# Tuning a minibinder against Archease, mutant by mutant

The target is Archease: MPYEYIEHTADLGFRVYGETLKELFESAIEAVMESMVERKGSSEKKEMEYSDIADTYEDLLVDLLSEIIFQVEVENKVFVDWNVEINDKRIDAQLVYEEFDPRIHNLKLEIKSVTYHNLKIRKEGKYYIAEIVCDI

The starting minibinder is: HKTIFEQYVDRVKSATFLLLLHYGIKMRQAKKYGGSLEAVFEDFVELYASVMERLANETLDKLRAQ

Computed backbone of the complex, before any changes:
Amino acid sequence: MPYEYIEHTADLGFRVYGETLKELFESAIEAVMESMVERKGSSEKKEMEYSDIADTYEDLLVDLLSEIIFQVEVENKVFVDWNVEINDKRIDAQLVYEEFDPRIHNLKLEIKSVTYHNLKIRKEGKYYIAEIVCDI
Amino acid sequence: HKTIFEQYVDRVKSATFLLLLHYGIKMRQAKKYGGSLEAVFEDFVELYASVMERLANETLDKLRAQ
């Protein structure tokens, strides 16, 4: 046997659901945050706003999750609540966060990026569904 | 098993990748929707410098504690 393939990249995959695009996007934020950080306590809440316009809902989703990952990994934020509004190809979100504090937050997983791998938002019955793959 | 310097290298690579991705998105948005490319780049330069200074200082603190 002259060669064999080996694994060289670890990935994180999750499937998210929502009866609306709002719910689908909010489920995606929840999945990312629960993968990245465990909360053991509570501290001062802060807010930030996020807005985006894109050509597709898949682009809006990737852009949103990329913003979340950036704020967690680079700006040391822990998102604890969110309200996403989607109108046409525009997203507006209000995000509630705590500043990372190792006394009340445990890091679980570092996410490097959200990928477009097989990313398609589809509707099956009354549910929107997306399967999201991240590099870790 | 990584040295303090190797940990710093990993952190710099990760932060640089995330900063470039984030500001790549901001640049595309500014170009498409009539924003100021100069303002986005200036913000990137300021944030990049701030993040790199923080990482370096944390690494120096670890080295001093050895």
């Amino acid at each position: 046997m002259p060669y064999e393939y080996i694994e060289h990249t670890a990935d994180l995959g999750f499937r998210v659901y929502g009866e609306t695009l709002k719910e689908l996007f909010e489920s995606a934020i929840e999945a990312v945050m629960e993968s990245m950080v465990e909360r053991k306590g509570s501290s001062e809440k802060k807010e930030m706003e996020y807005s985006d316009i894109a050509d597709t809902y898949e682009d809006l989703l990737v852009d949103l999750l990329s913003e979340i990952i950036f704020q967690v990994e680079v700006e040391n934020k822990v998102f604890v609540d969110w309200n996403v509004e989607i109108n046409d190809k525009r997203i507006d979100a209000q995000l509630v966060y705590e500043e990372f504090d190792p006394r009340i937050h445990n890091l679980k997983l570092e996410i490097k990026s959200v990928t477009y791998h097989n990313l398609k938002i589809r509707k099956e019955g009354k549910y929107y569904i997306a399967e999201i793959v991240c590099d870790i | 098993h990584k040295t303090i310097f190797e940990q710093y290298v990993d952190r710099v690579k990760s932060a640089t990748f995330l900063l470039l991705l984030h500001y790549g998105i901001k640049m595309r948005q500014a170009k498409k929707y009539g924003g100021s490319l100069e303002a986005v780049f200036e913000d990137f330069v300021e944030l990049y410098a701030s993040v790199m200074e923080r990482l370096a200082n944390e690494t120096l603190d670890k080295l001093r504690a050895q």

All structures and binding outcomes here are computed estimates that no experiment has tested.

## K26->R

Is the K26->R mutant predicted to retain, exceed or fall short of the starting design's binding? It retains it. On the binder's first helix, K26 forms a salt bridge with target E67, while arginine finds no stable partner. That bridge therefore seems to contribute little. The starting design remains the running best.

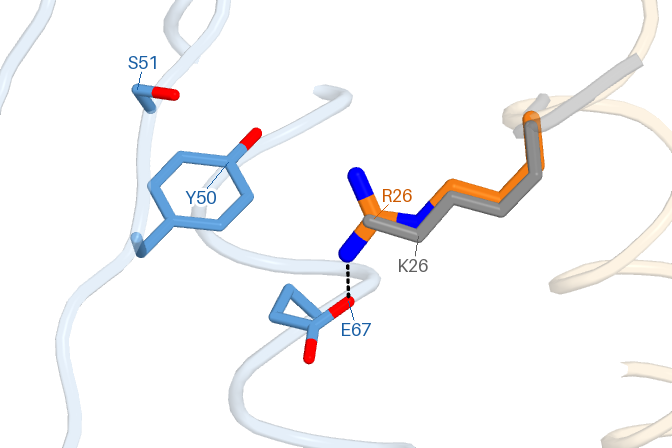
K26->R near target Y50, S51 and E67, with the old side chain gray, the new one orange and target residues blue. These views use one predicted model apiece and draw its polar contacts as dashes; the description keeps to bonds found in a majority of the models.

## I25->K

Where does I25->K land relative to the running best? Below it in predicted binding. In helix 1, I25 only grazes target D63 and S66, whereas lysine lies against D63 and forms a salt bridge.

Binder L19 and L47 gain contacts with target V74 and E75, respectively. However, binder K26 and R28 lose their bridges to target E67 and D63, and binder Y33 loses its hydrogen bond to the target's I53 backbone. The new charge pair may cost more than it adds.

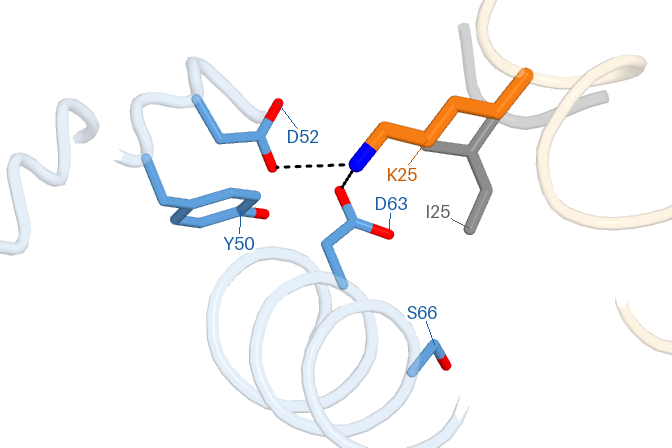
I25->K with target Y50, D52, D63 and S66.

## Q29->F

Would you expect Q29->F to bind more tightly or more loosely than the running best? More loosely, by prediction. In helix 1, Q29 hydrogen-bonds to target D52. Phenylalanine cannot be placed reliably, so its contacts are unknown, but a nonpolar ring plausibly suits this acidic neighborhood poorly.

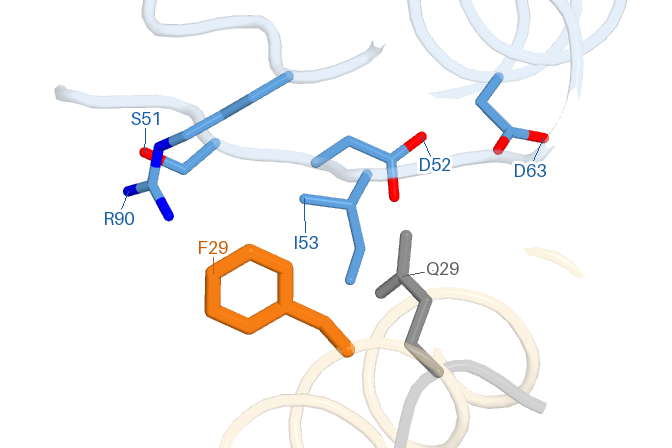
Q29->F beside target D52, I53 and D63.

## L18->H

Does L18->H improve on the running best? Yes, predicted binding improves. In helix 1, leucine rests against target E73 and V74. Histidine keeps those contacts, reaches target K112 and hydrogen-bonds to target E110. Its ring can both pack and form polar bonds, which probably suits this partly charged site.

Binder L19 also gains contact with target V74. The salt bridges from binder K26 and R28 disappear, as does the bond from binder Q29 to target D52. L18->H is carried forward.

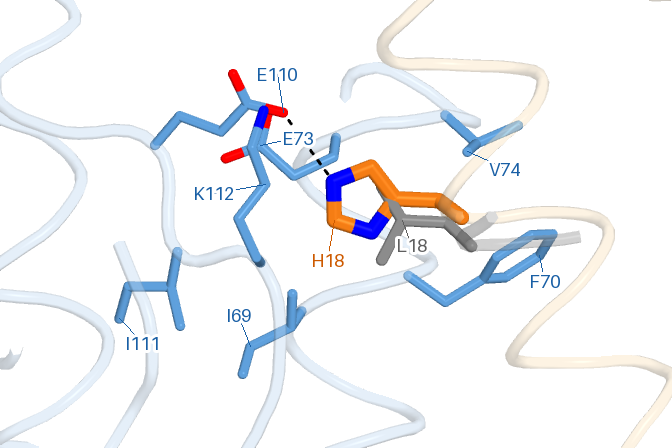
L18->H among target E73, V74, E110 and K112.

## H18->N

Is H18->N positive, negative or null for predicted affinity? Strongly negative, most likely. Binder H18 nestles against target E73, V74 and K112 and bonds to E110, while asparagine has no dependable modeled position. Its smaller amide can form hydrogen bonds too, so polarity alone appears insufficient.

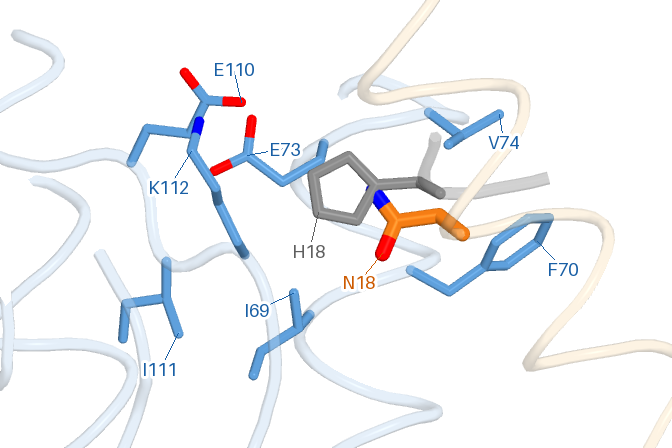
H18->N with target E73, V74, E110 and K112.

## L19->F

Does L19->F retain, exceed or fall short of the running best's predicted binding? It retains it. At this helix 1 position, leucine and phenylalanine both lean on target F70 and V74. Either hydrophobic side chain seems adequate for this nonpolar patch, and leucine stays.

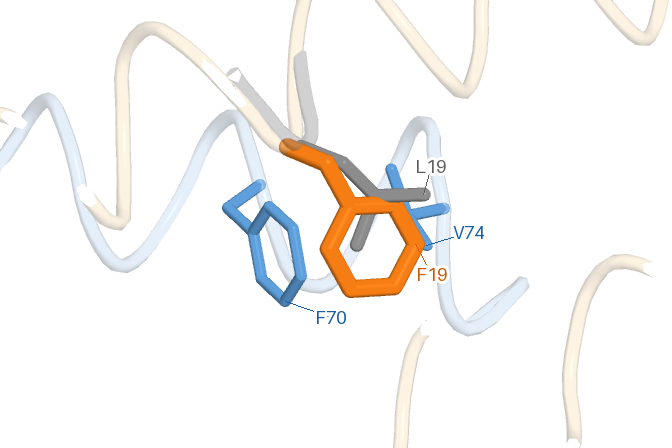
L19->F beside target F70 and V74.

## R54->W

Where does R54->W land against the running best? Far below it in predicted binding. From the binder's second helix, R54 hydrogen-bonds to the backbone of target V74 and forms a salt bridge with target E75. Tryptophan makes no lasting contact, and binder V51 loses its packing against V74. A bulky, rigid ring may fit poorly where flexible arginine reaches polar partners.

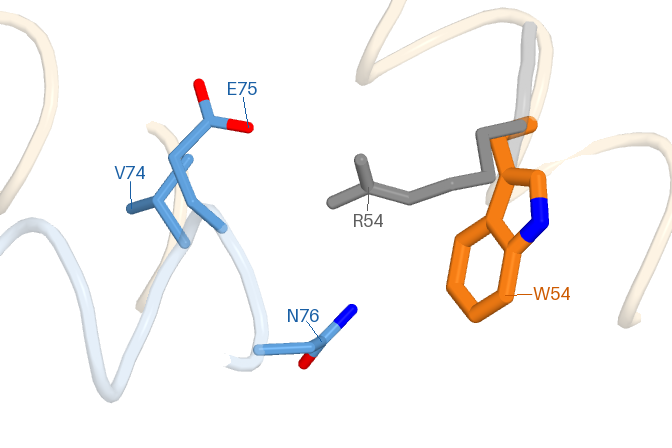
R54->W near target V74, E75 and N76.

## S14->N and H18->L

Should S14->N with H18->L bind more tightly or more loosely than the running best? More loosely, the prediction says. These helix 1 positions both lose their hydrogen bonds to target E110. Asparagine merely brushes target E73 and K112, while leucine keeps target E73 and V74 but loses K112.

Binder R28 regains its bridge to target D63, and binder Q29 shifts its hydrogen bond from D63 to target D52. Releasing E110 is a plausible cause of the decline, though the share due to S14->N is unclear.

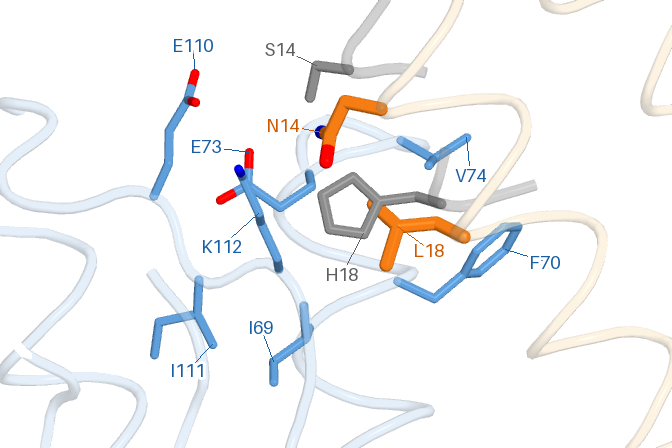
S14->N and H18->L with target E73, V74, E110 and K112.

## L19->Y and Q29->D

Does pairing L19->Y with Q29->D improve on the running best? No, predicted binding declines sharply. Binder L19 normally touches target F70 and V74, and binder Q29 bonds to target D63. Neither replacement can be positioned with confidence. Aspartate might be repelled by the target's nearby acids, but this mutant cannot separate the two mutations.

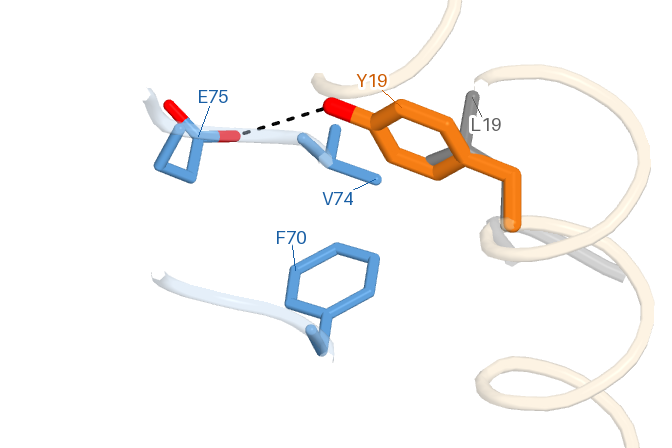
L19->Y near target F70, V74 and E75.

## R54->F

How would you rate R54->F for predicted affinity: positive, negative or null? Most likely very negative. Phenylalanine replaces neither arginine's backbone bond to target V74 nor its bridge to target E75, and binder V51 again loses contact with V74. The echo of tryptophan suggests that aromatic side chains are unwelcome here.

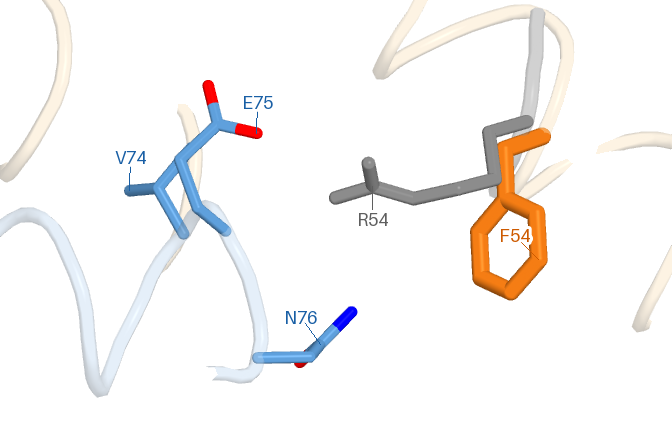
R54->F beside target V74, E75 and N76.

## Q29->K

Will Q29->K match, exceed or fall short of the running best's predicted binding? It exceeds it. Glutamine offers a neutral hydrogen bond to target D63. Lysine forms salt bridges with target D52 and D63 and hydrogen-bonds to the target's I53 backbone.

Its long, positively charged side chain thus links an acid on a target strand with another on a target helix, a charge match that probably explains the gain. Q29->K joins L18->H in the running best.

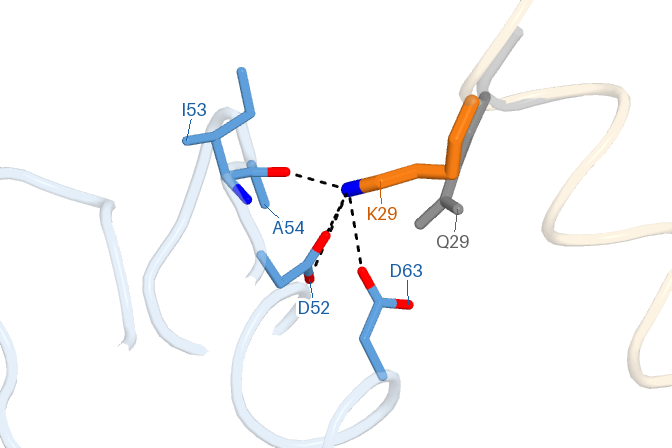
Q29->K among target D52, I53, A54 and D63.

## R54->T

Where does R54->T stand relative to the running best? On par in predicted binding. In this design, arginine bonds to the backbone of target V74 but lacks the bridge to target E75. Threonine has no persistent contact, and binder V51 comes away from V74.

Similar losses accompany the aromatic mutants, so those contacts alone do not explain the outcomes. Threonine's small size may help, or arginine may matter less in this background. R54 stays.

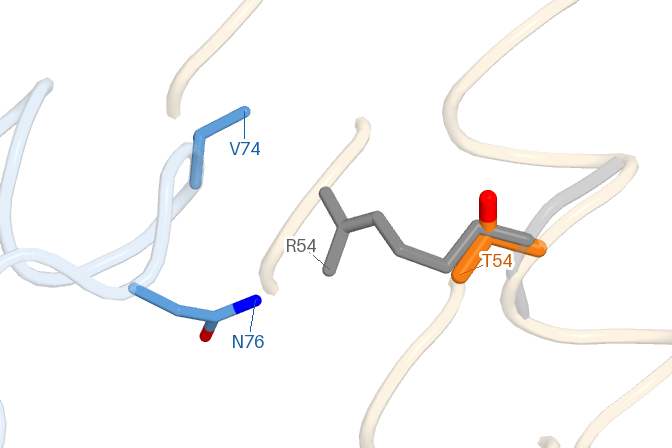
R54->T near target V74 and N76.

## H18->L and Y33->Q

Would H18->L with Y33->Q bind more tightly or more loosely than the running best? Much more loosely, as modeled. Leucine preserves packing against target E73, V74 and K112 but cannot supply histidine's bond to E110. Farther along helix 1, Y33 lies against target I53 and bonds to target D55, whereas glutamine only skims I53. Losses at either site could contribute.

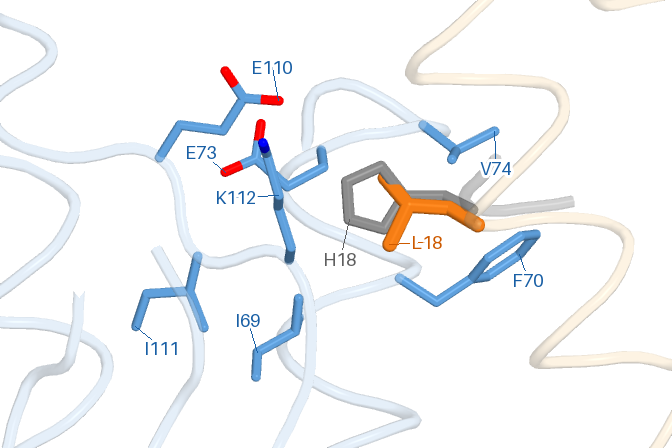
H18->L with target E73, V74, E110 and K112.

## L19->Y

Does L19->Y alone improve on the running best? No, predicted binding drops steeply. Tyrosine keeps leucine's contacts with target F70 and V74 and adds a hydrogen bond to target E75, but binder L47 loses contact with F70.

Since phenylalanine is tolerated in an earlier background, the hydroxyl is the likely problem, perhaps because it disturbs neighboring packing. An extra hydrogen bond need not mean a net gain.

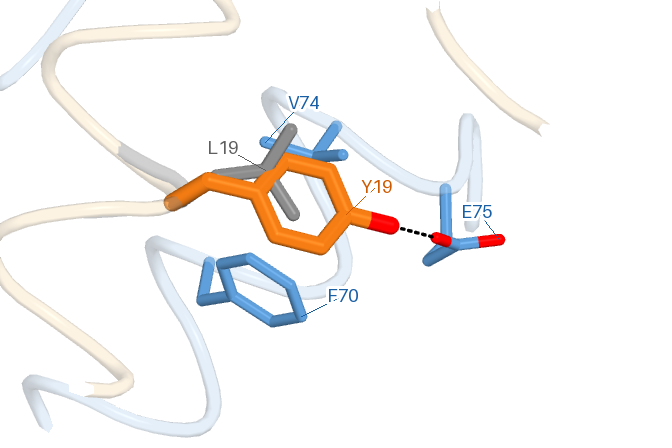
L19->Y beside target F70, V74 and E75.

## S14->Y and H22->F

Are S14->Y and H22->F together positive, negative or null for predicted affinity? Strongly negative, most likely. Tyrosine trades serine's hydrogen bond to target E110 for one to target E73 and packs against both. Also in helix 1, phenylalanine keeps H22's contact with target F70 and adds target E67.

Binder Y33 gains a bond to the target's D55 backbone and binder R54 a bridge to target E75, while binder L19 loses target V74. These contacts do not readily explain so large a drop.

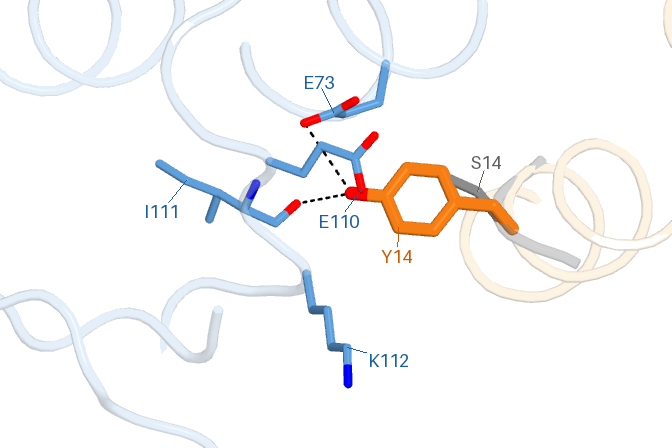
S14->Y near target E73, E110, I111 and K112.

## H18->W

Does H18->W keep, exceed or fall short of the running best's predicted binding? It falls far short. Tryptophan spreads over target I69, F70, V74 and K112, giving up histidine's contact with target E73 and bond to E110. Binder R54 gains the bridge to target E75, and binder L19 loses V74. Greater bulk apparently cannot replace histidine's polar fit.

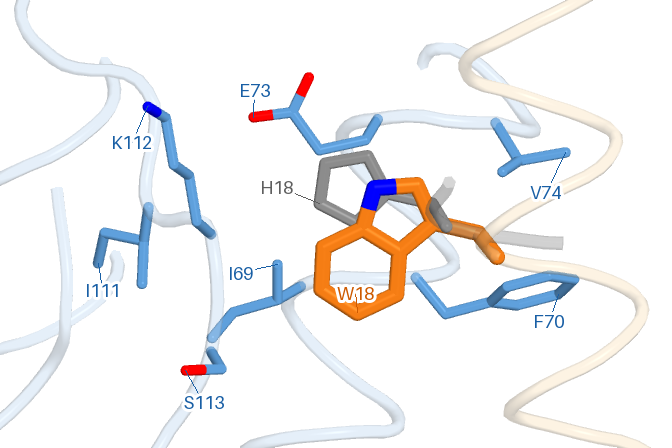
H18->W among target I69, F70, E73, V74 and K112.

## H18->E

Where does H18->E fall relative to the running best? Far below it in predicted binding. Glutamate touches only target V74, losing histidine's packing against target E73 and K112 and its bond to E110. A negative charge close to those target glutamates is probably repelled.

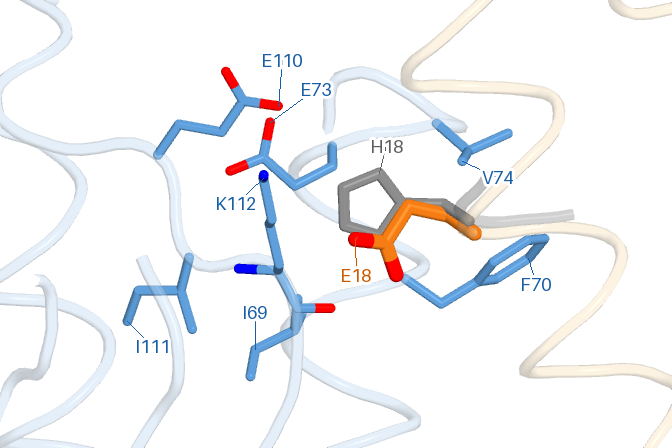
H18->E with target E73, V74, E110 and K112.

## K29->I and R54->K

Do you expect K29->I with R54->K to bind more tightly or more loosely than the running best? Far more loosely, by prediction. Isoleucine scarcely reaches target D52 and D63, losing the salt bridges and the bond to the target's I53 backbone. Binder K54 only grazes target V74 and N76, without arginine's backbone bond.

Binder R28 regains its bridge to D63, while binder V51 loses V74. Because threonine is tolerated at position 54, K29->I is the likelier cause, though it is not tested alone.

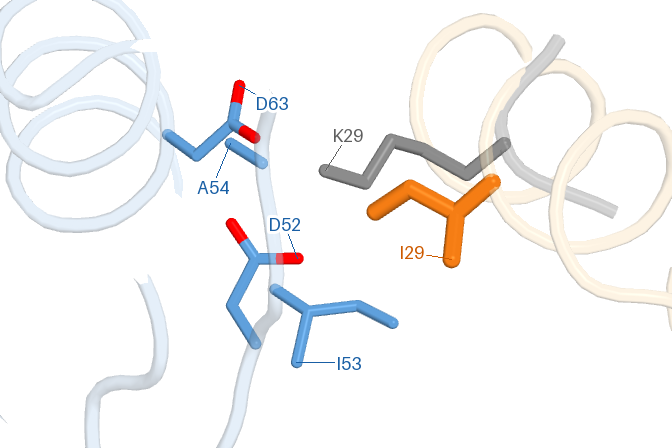
K29->I beside target D52, I53, A54 and D63.

## F17->H and L47->Y

Does F17->H with L47->Y improve on the running best? Yes, predicted binding improves. In helix 1, histidine keeps phenylalanine's packing against target K112 and adds a hydrogen bond to its backbone. In helix 2, tyrosine keeps leucine's contact with target F70 while also touching and hydrogen-bonding to target E75.

Binder R54 gains its bridge to E75, and binder L19 loses target V74. Each mutation adds a polar bond while preserving its own packing, so either or both may help. Both are carried forward.

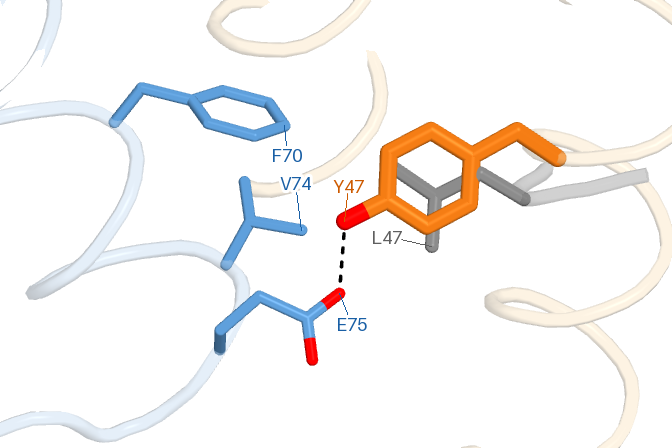
L47->Y near target F70, V74 and E75.

## The overall best design

The best design combines F17->H, L18->H, Q29->K and L47->Y. It is predicted to bind far better than the start, and its interface is modeled with confidence.

Its sequence is: HKTIFEQYVDRVKSATHHLLLHYGIKMRKAKKYGGSLEAVFEDFVEYYASVMERLANETLDKLRAQ

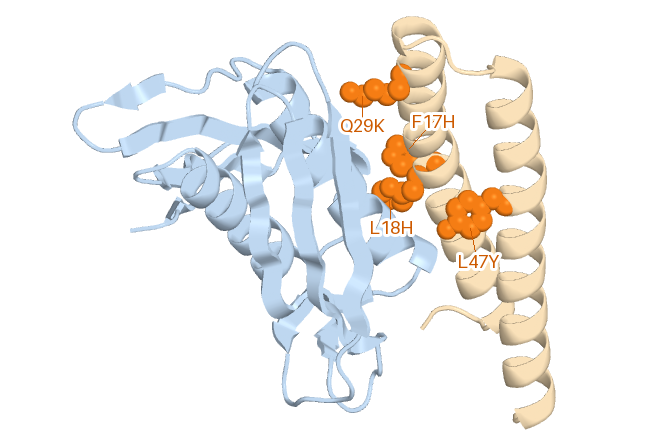
The final complex, with Archease pale blue, the binder pale orange and side chains that differ from the start as orange spheres.

## What Archease wants from a binder

The predictions most clearly favor histidine at binder position 18, packing against target E73, V74 and K112 while bonding to E110, and lysine at position 29, between target D52 and D63. As a pair, binder H17 and Y47 are also favored, combining ring packing with bonds to the target's K112 backbone and E75.

Binder L19, H22 and Y47 cover target F70, and position 19 appears to need a nonpolar side chain such as leucine or phenylalanine. Binder S14 bonds to target E110, and binder R54 engages target V74 and E75, although threonine is tolerated there in an earlier design. Binder K32, Y33 and V51 meet target D55, I53 and V74, respectively, but their individual worth is untested.

The predictions argue against leucine, asparagine, tryptophan or glutamate at binder position 18, tyrosine at 19, giving up the positive charge at 29, and tryptophan or phenylalanine at 54. Overall, they favor side chains that match the local charge and add polar bonds while keeping target F70 and V74 covered.